# Mutations in an antibody Fv modelled against 4-oxalocrotonate tautomerase

The target was 4-oxalocrotonate tautomerase: MPHIQIKLFKGKTEEEKQQLATELMKAAQKVLGLEDKSYSVAIEDFLPEEWKGEVYEKEIMAREDLLYKKPGYKM

The starting Fv, numbered sequentially along each chain, was: VH: EVQLQQSGAELVRAGSSVKMSCKASGYTFENYIMNWVKQRPGQGLEWIGYIFPFFDDTKYNEKFKGKTTLTVDKSSSTAYMQLRSLTSEDSAVYFCARLSFSGSASYFDYWGQGTTLTVSS VL: DIQMTQTTSSLSASLGDRVTISCRASQDVKNFLNWYQQKPDGTVKLLIYYASNLHSGVPSRFSGSGSGTDYSLTISNLEQEDIATYFCQQNYANPQTFGGGTKLEIK

Predicted starting complex, target first:
């Protein structure tokens, strides 16, 4: 039962978010091979001033052991 | 108070290029997407595209790809729009407008005063 | 592209009137629909966002309604400063698109 969560900066349209969700589910399904119903995709967006405290520190850097790709930036 | 101050009217010859500016004040410039909008009489308003100064990310309306280049200068809090290969179809008033948010909703909360471009043959 | 249609391009009304300006989308825009006012001097201001929310500082005589493909802006108790052109805008999908505008004049 894969759950995919994307956090990004505000500014994408609802259509872009739906397309992103669809493509992420497709990519996961190609690798994991599960039925469509097994997947969920959530999208949450943030203002730039929110990113450091709410995403960068609390999620990205808090569990570096979970990162399979590190960010190319520091905050 | 947020202000978007655009550069003055331009009269230019067909075939040339023009670069107009939008100077922002009263907010953190790099944190807000800047949009550009074209207004011709009888054609209403057309969205040209945007630039996100934080990453220099751009998005263009397909109609304006190849015609338009959006850039920023973060040090002066100024957005720029360049139009190339000018024709009479480019004669219009051009606005910059700041994108803002409430929850999932977004909108252009502040607009510049507009820059009038007249292309002569 | 999503087409936004304001079928009334020009509207005449008297001071104190109630007017309604319509906006129709070529597909469901899920309330991602804003209203802007352009004064005769060319200045543009946001009035309504997300179909029905009044932007800060906008007089309460303005209101927005609708859903799906059909949206409206209503101005009650029309005042002289309401002489302007009114545009709807969808930002559900790129390219963002505007209605053709409705010019409001006082008789």
């Amino acid at each position: 039962m894969p759950h995919i969560q994307i956090k990004l900066f505000k500014g994408k349209t609802e259509e872009e978010k739906q397309q992103l969700a669809t493509e992420l589910m497709k990519a996961a399904q190609k690798v994991l091979g599960l039925e469509d119903k097994s997947y969920s995709v959530a999208i949450e967006d943030f203002l730039p001033e929110e990113w450091k405290g709410e995403v960068y520190e609390k999620e990205i850097m808090a569990r570096e052991d979970l990162l399979y790709k590190k960010p190319g930036y520091k905050m | 108070e947020v202000q978007l101050q655009q550069s003055g009217a331009e009269l230019v010859r067909a075939g040339s290029s023009v670069k107009m500016s939008c100077k922002a004040s009263g907010y953190t410039f790099e944190n807000y997407i800047m949009n550009w909008v074209k207004q011709r009489p009888g054609q209403g308003l057309e969205w040209i595209g945007y630039i996100f100064p934080f990453f220099d990310d751009t998005k263009y309306n397909e109609k304006f790809k190849g015609k338009t280049t959006l850039t920023v200068d973060k040090s002066s809090s100024t957005a720029y729009m360049q139009l190339r290969s000018l024709t009479s179809e480019d004669s219009a008033v051009y606005f910059c407008a700041r994108l803002s948010f409430s929850g999932s909703a977004s909108y252009f909360d502040y607009w510049g005063q507009g820059t009038t471009l007249t292309v002569s043959s | 592209d999503i087409q936004m249609t304001q079928t009334t391009s020009s509207l005449s009304a008297s001071l104190g009137d109630r007017v309604t300006i319509s906006c129709r989308a070529s597909q469901d825009v899920k309330n991602f629909l804003n209203w802007y006012q352009q004064k005769p001097d060319g200045t543009v201001k946001l009035l309504i966002y997300y179909a029905s929310n009044l932007h800060s500082g906008v007089p309460s005589r303005f209101s927005g309604s609708g859903s799906g493909t059909d949206y409206s802006l209503t101005i009650s108790n029309l005042e002289q400063e309401d002489i302007a052109t009114y545009f709807c805008q969808q930002n559900y999908a790129n390219p963002q698109t505007f209605g053709g505008g409705t010019k409001l004049e006082i008789k």

All structures and binding effects described here were computed with a model, not measured.

1. The first round tested heavy N31D in CDR-H1, where the asparagine lay against target P48 and hydrogen-bonded to target E49. The calculation strongly disfavored it. The variant could not be placed reliably, perhaps because aspartate removed a hydrogen-bond donor and brought negative charge toward a glutamate.

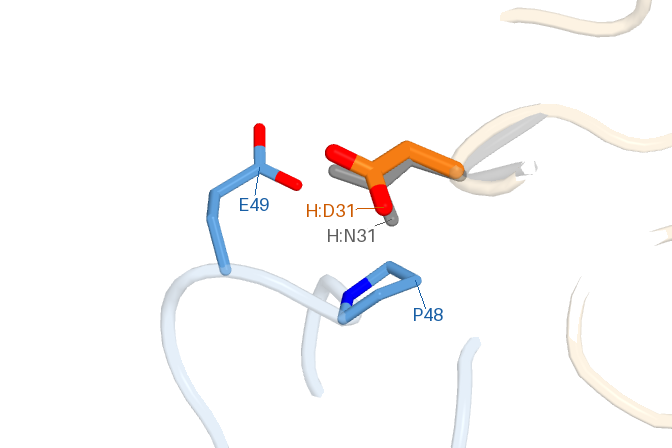
Heavy N31D laid onto the earlier pose, with the old side chain gray, the new one orange, and target P48 and E49 blue. The close-ups each come from a single predicted structure, whose polar contacts are dashed; the text follows the consensus of the predictions, so the two can differ.

2. Next came heavy F55I in CDR-H2 with heavy F101V in CDR-H3. The first phenylalanine touched target F9, and the second covered target K10 and G11. The pair was predicted to be very harmful. No dependable structure emerged, and the loss of either ring could have been responsible.

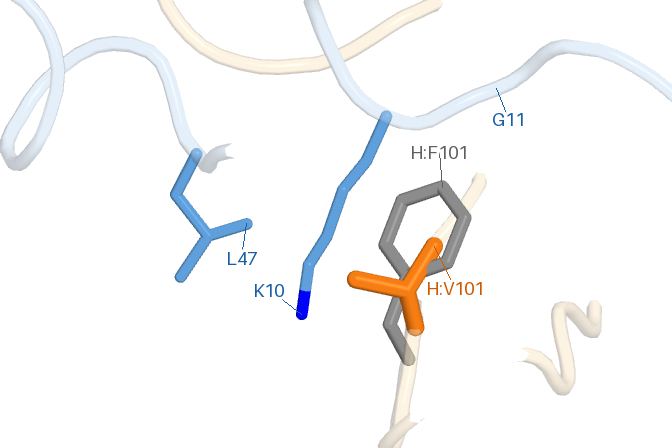
Heavy F101V with target K10, G11 and L47.

3. Heavy I33K was paired with light A93S. The isoleucine had only grazed target K10 and G11, while the alanine rested against target E15. This was a poorer predicted binder. Its placement was uncertain, although a new positive charge near target K10 offered one possible explanation.

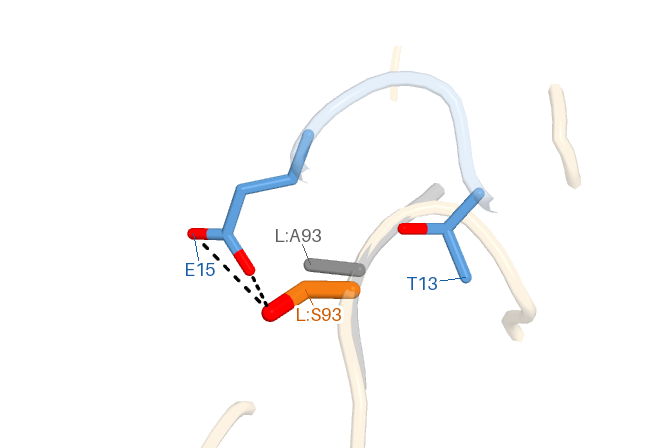
Light A93S with target T13 and E15.

4. Heavy F101V was then tried alone, replacing the ring over target K10 and G11. It was heavily disfavored by the calculation. The model again found no convincing arrangement, so this mutation was enough to account for round 2. A short, branched valine probably could not cover the target loop as a flat ring did.

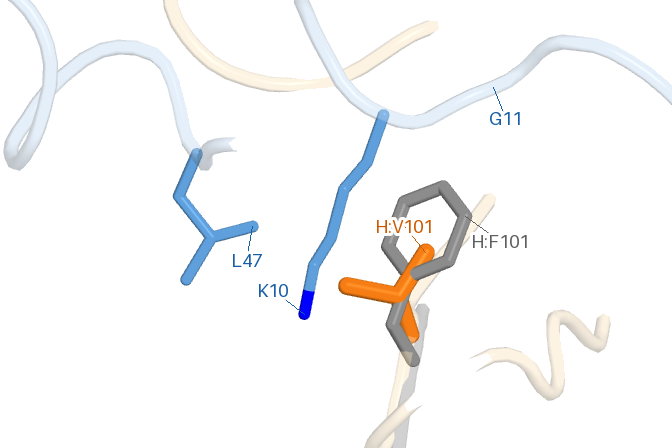
Heavy F101V beside target K10, G11 and L47.

5. This round combined heavy F54K, at a ring touching target F9 and P48, with heavy F101Y, at the ring over target K10 and G11. The result was a much poorer predicted binder. Its contacts could not be assigned. Putting lysine against a nonpolar patch was a plausible cost, but the tyrosine's effect could not be separated out.

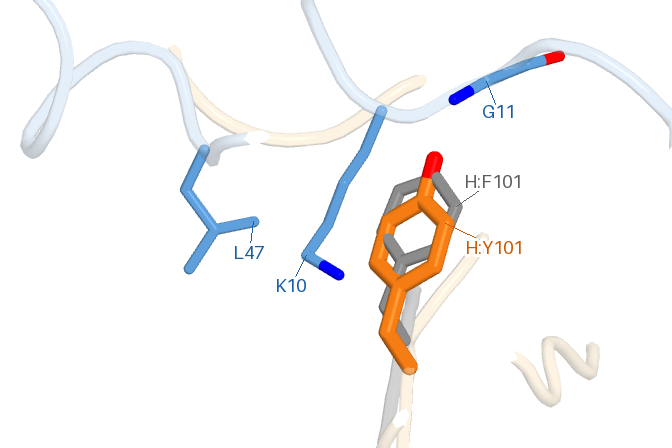
Heavy F101Y with target K10, G11 and L47.

6. Heavy N31R replaced the asparagine that met target P48 and E49. The calculation disfavored it. Arginine lay against target E49 and formed a salt bridge with it, but gave up the contact with target P48. The charge pair may have been too little compensation for losing that contact and restraining a long side chain.

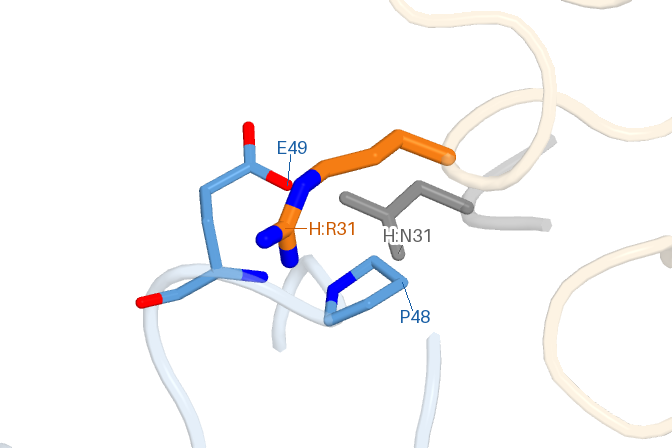
Heavy N31R with target P48 and E49.

7. Heavy N31R returned alongside heavy F101W, altering both the contact with target P48 and E49 and the one with target K10 and G11. The combination was predicted to be harmful, and the starting design remained the incumbent. No trustworthy structure was obtained. Since arginine alone had also been disfavored, little could be concluded about tryptophan.

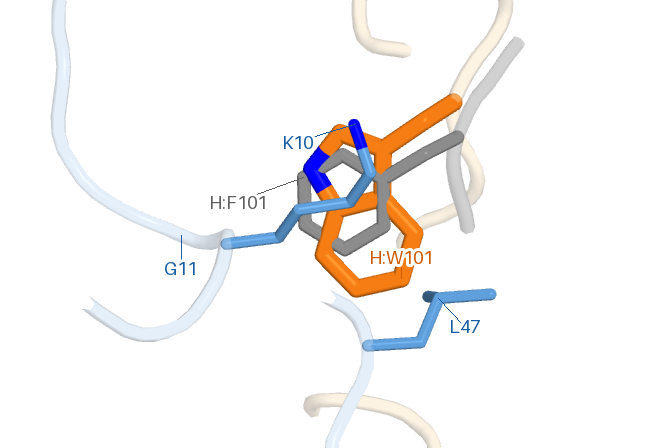
Heavy F101W with target K10, G11 and L47.

8. Heavy N31D and heavy I33Q together replaced the asparagine at target P48 and E49 and the isoleucine that brushed target K10 and G11. The calculation favored the pair, which became the incumbent. Glutamine hydrogen-bonded to the backbone of target G11, while aspartate touched target P48 and sat close to the like-charged target E49. Comparison with round 1 pointed to glutamine as the helpful change, probably because its amide could reach backbone left accessible by glycine. It was never tested without the aspartate.

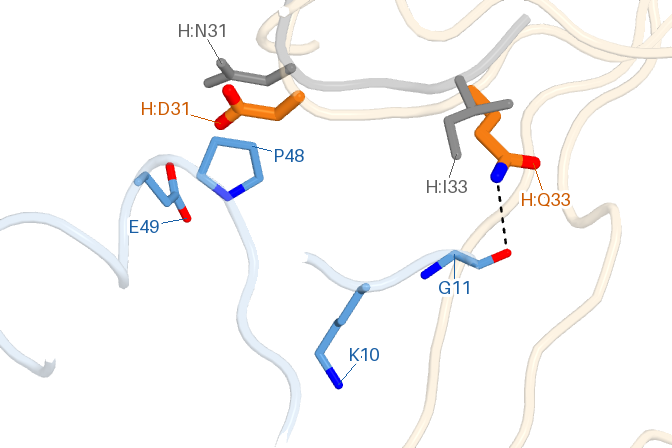
Heavy N31D and I33Q with target K10, G11, P48 and E49.

9. Light F32K and light Y92S changed two rings that lay against target E14. The tyrosine also touched target E15, and its backbone hydrogen-bonded to the backbone of both glutamates. The mutations were predicted to be severely harmful. The binding geometry was unresolved, but the result suggested that broad contact with this helix mattered more than offering it a positive charge.

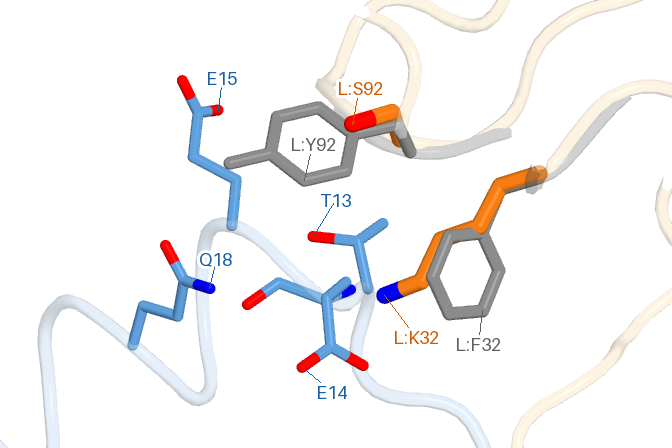
Light Y92S and F32K laid onto the earlier pose, with target T13, E14, E15 and Q18.

10. Heavy L99F, at a leucine that skimmed target G11, was tested with light Y92M, at the tyrosine against target E14 and E15. This made a far poorer predicted binder. With no reliable placement, crowding near the target loop and loss of the light-chain ring both remained possible causes.

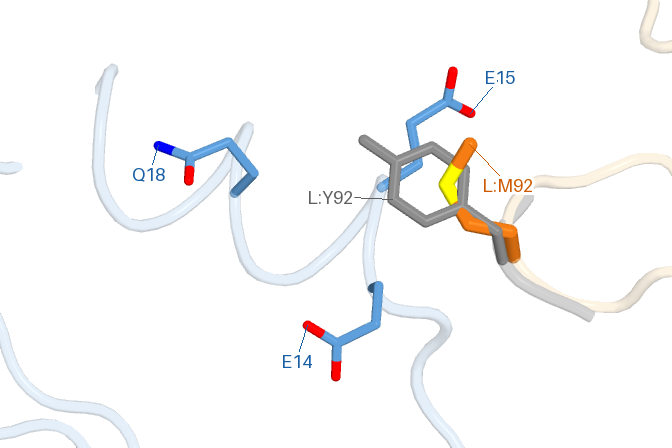
Light Y92M with target E14, E15 and Q18.

11. Heavy F55I was now applied alone to the incumbent, replacing a ring that touched target F9. It was predicted to be helpful and was carried forward. Isoleucine kept that contact, and nearby heavy D57 gained a salt bridge with target K12. The smaller side chain may have let CDR-H2 settle differently. In round 2, on the starting design, heavy F101V could have hidden any such benefit.

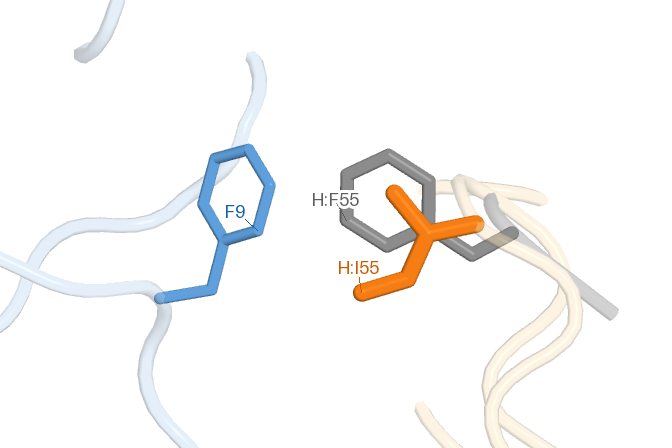
Heavy F55I with target F9.

12. Heavy Y50H and heavy D57N both changed neighbors of target K12, which the tyrosine grazed and the aspartate held in a salt bridge. The calculation strongly disfavored them. No clear complex was predicted. Removing the negative charge was a likely cause, though the histidine may have contributed.

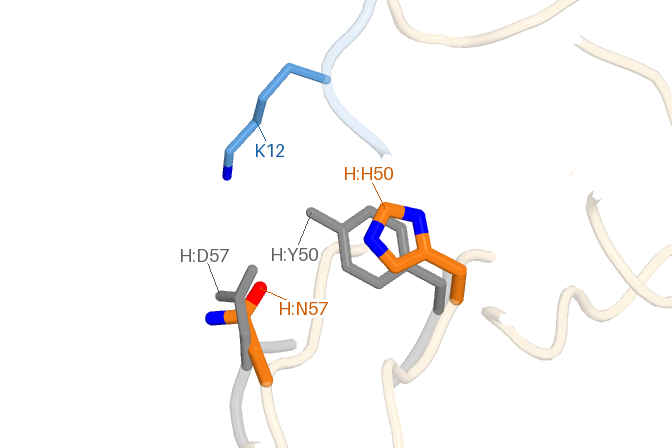
Heavy D57N and Y50H with target K12.

13. Light N91V changed a CDR-L3 residue in marginal contact with target T13. It was predicted to be harmless but brought no clear gain, so the incumbent stood. Valine made the same faint contact, suggesting that little depended on this side chain.

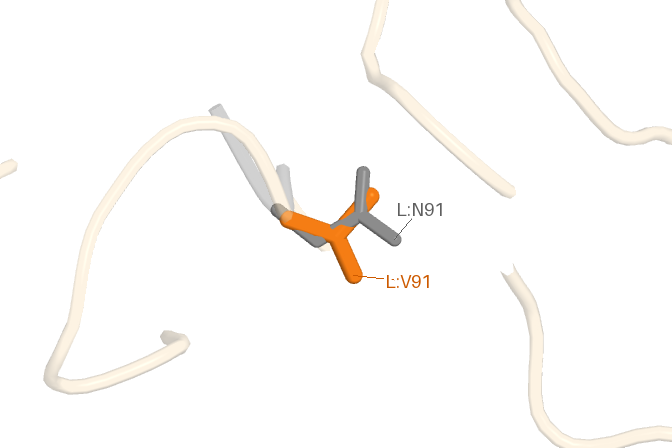
Light N91V, with no target residue close enough to be drawn.

14. Heavy F54S replaced a ring lying against target F9 and P48. The variant was a much poorer predicted binder. It could not be positioned with confidence, presumably because a small polar residue left that nonpolar patch uncovered. The same need for nonpolar contact would fit the lysine result in round 5.

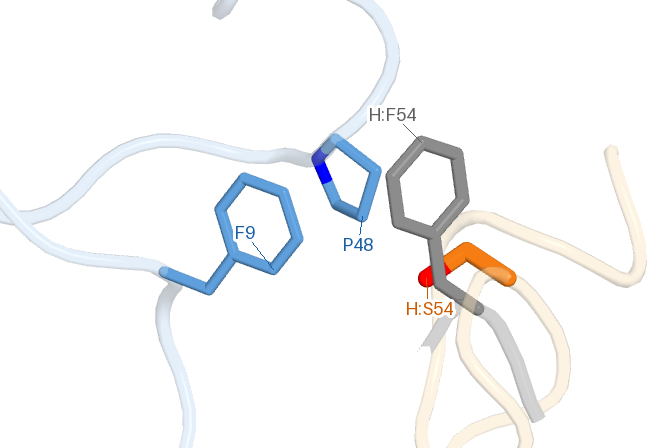
Heavy F54S with target F9 and P48.

15. Heavy D57E, at the salt bridge to target K12, was combined with light Y92F, at the ring against target E14 and E15. The pair was favored by the calculation and entered the incumbent. The salt bridge, ring contacts and backbone hydrogen bonds all persisted, so the contacts did not explain the gain. Either glutamate's longer reach or removal of the hydroxyl might have helped.

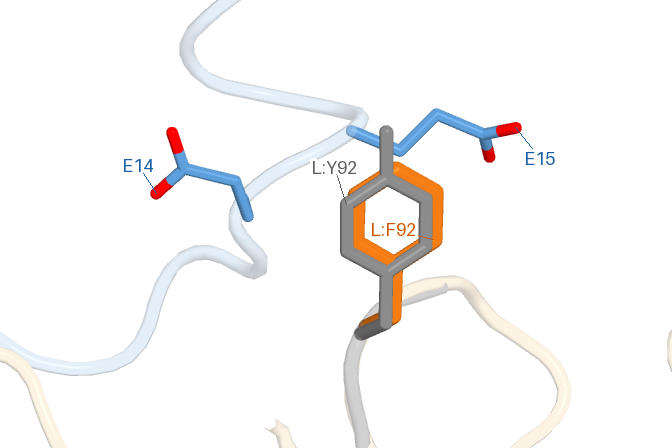
Light Y92F with target E14 and E15.

16. Light Q96L replaced a glutamine that had no consistent contact with the target. The calculation was essentially indifferent, and the mutation was not kept. Leucine brushed target T13, and light N94 gained a hydrogen bond to target E16, but these additions apparently brought little net benefit.

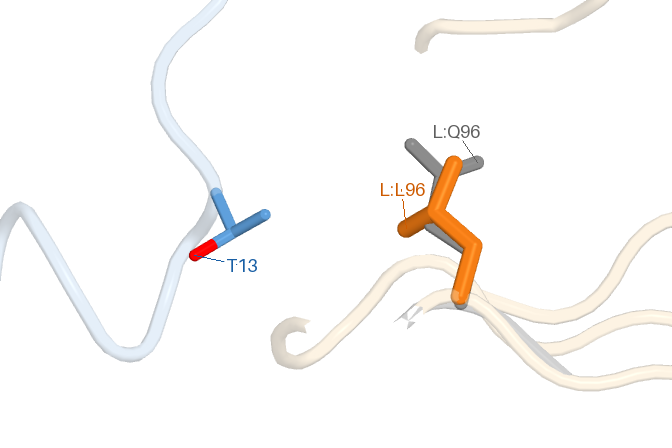
Light Q96L with target T13.

17. Heavy L99P and heavy F101H changed the leucine that skimmed target G11 and the ring that by now covered target K10, G11 and L47. They were predicted to be very harmful. Proline made no lasting contact. Histidine still touched target L47 and had a backbone hydrogen bond with target K10, but the close fit over target K10 and G11 was gone. That loss, or a CDR-H3 reshaped by proline, could have explained the result.

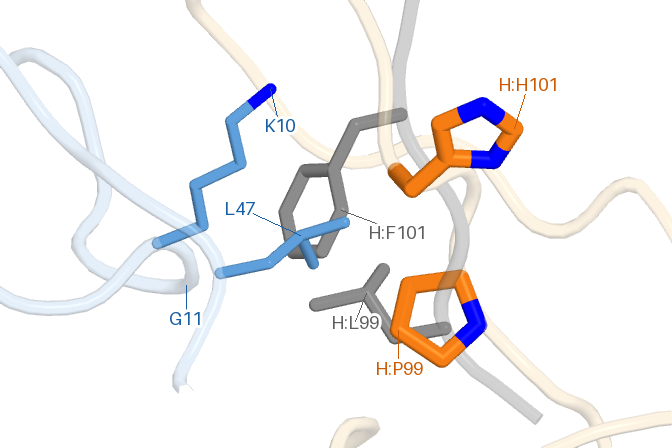
Heavy F101H and L99P with target K10, G11 and L47.

The best design was the incumbent from round 15, carrying heavy N31D, I33Q, F55I and D57E with light Y92F. It was a far better predicted binder than the start, although confidence in its modelled interface was only moderate.

Its sequence was: VH: EVQLQQSGAELVRAGSSVKMSCKASGYTFEDYQMNWVKQRPGQGLEWIGYIFPFIDETKYNEKFKGKTTLTVDKSSSTAYMQLRSLTSEDSAVYFCARLSFSGSASYFDYWGQGTTLTVSS VL: DIQMTQTTSSLSASLGDRVTISCRASQDVKNFLNWYQQKPDGTVKLLIYYASNLHSGVPSRFSGSGSGTDYSLTISNLEQEDIATYFCQQNFANPQTFGGGTKLEIK

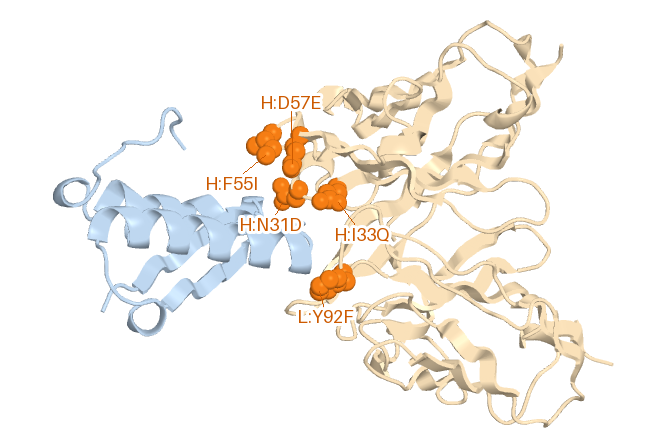
The final complex, with the target pale blue, the binder pale orange, and side chains that differ from the start as orange spheres.

Against this target, the predictions favored nonpolar contact in three places. Target F9 and P48 were covered by phenylalanines at heavy 52, which was never varied, and heavy 54, with isoleucine preferred at heavy 55. Target K10, G11 and L47 were covered by phenylalanine at heavy 101, and every variant that replaced it was disfavored. The helix at target E14 and E15 was met by rings at light 32 and 92, the backbone of light 92, and alanine at light 93.

Around these patches, the predictions favored well-placed polar partners: glutamine at heavy 33 for the backbone of target G11, and an acid at heavy 57 for target K12. Heavy K59, also never varied, paired with target E16. Aspartate at heavy 31 was favored only alongside heavy Q33, while light 91 and 96 each tolerated a nonpolar replacement without clear benefit. The calculations argued against small side chains at heavy 54 or 101, against removing the light-chain rings, and against giving up an existing close contact merely to offer the target an opposite charge.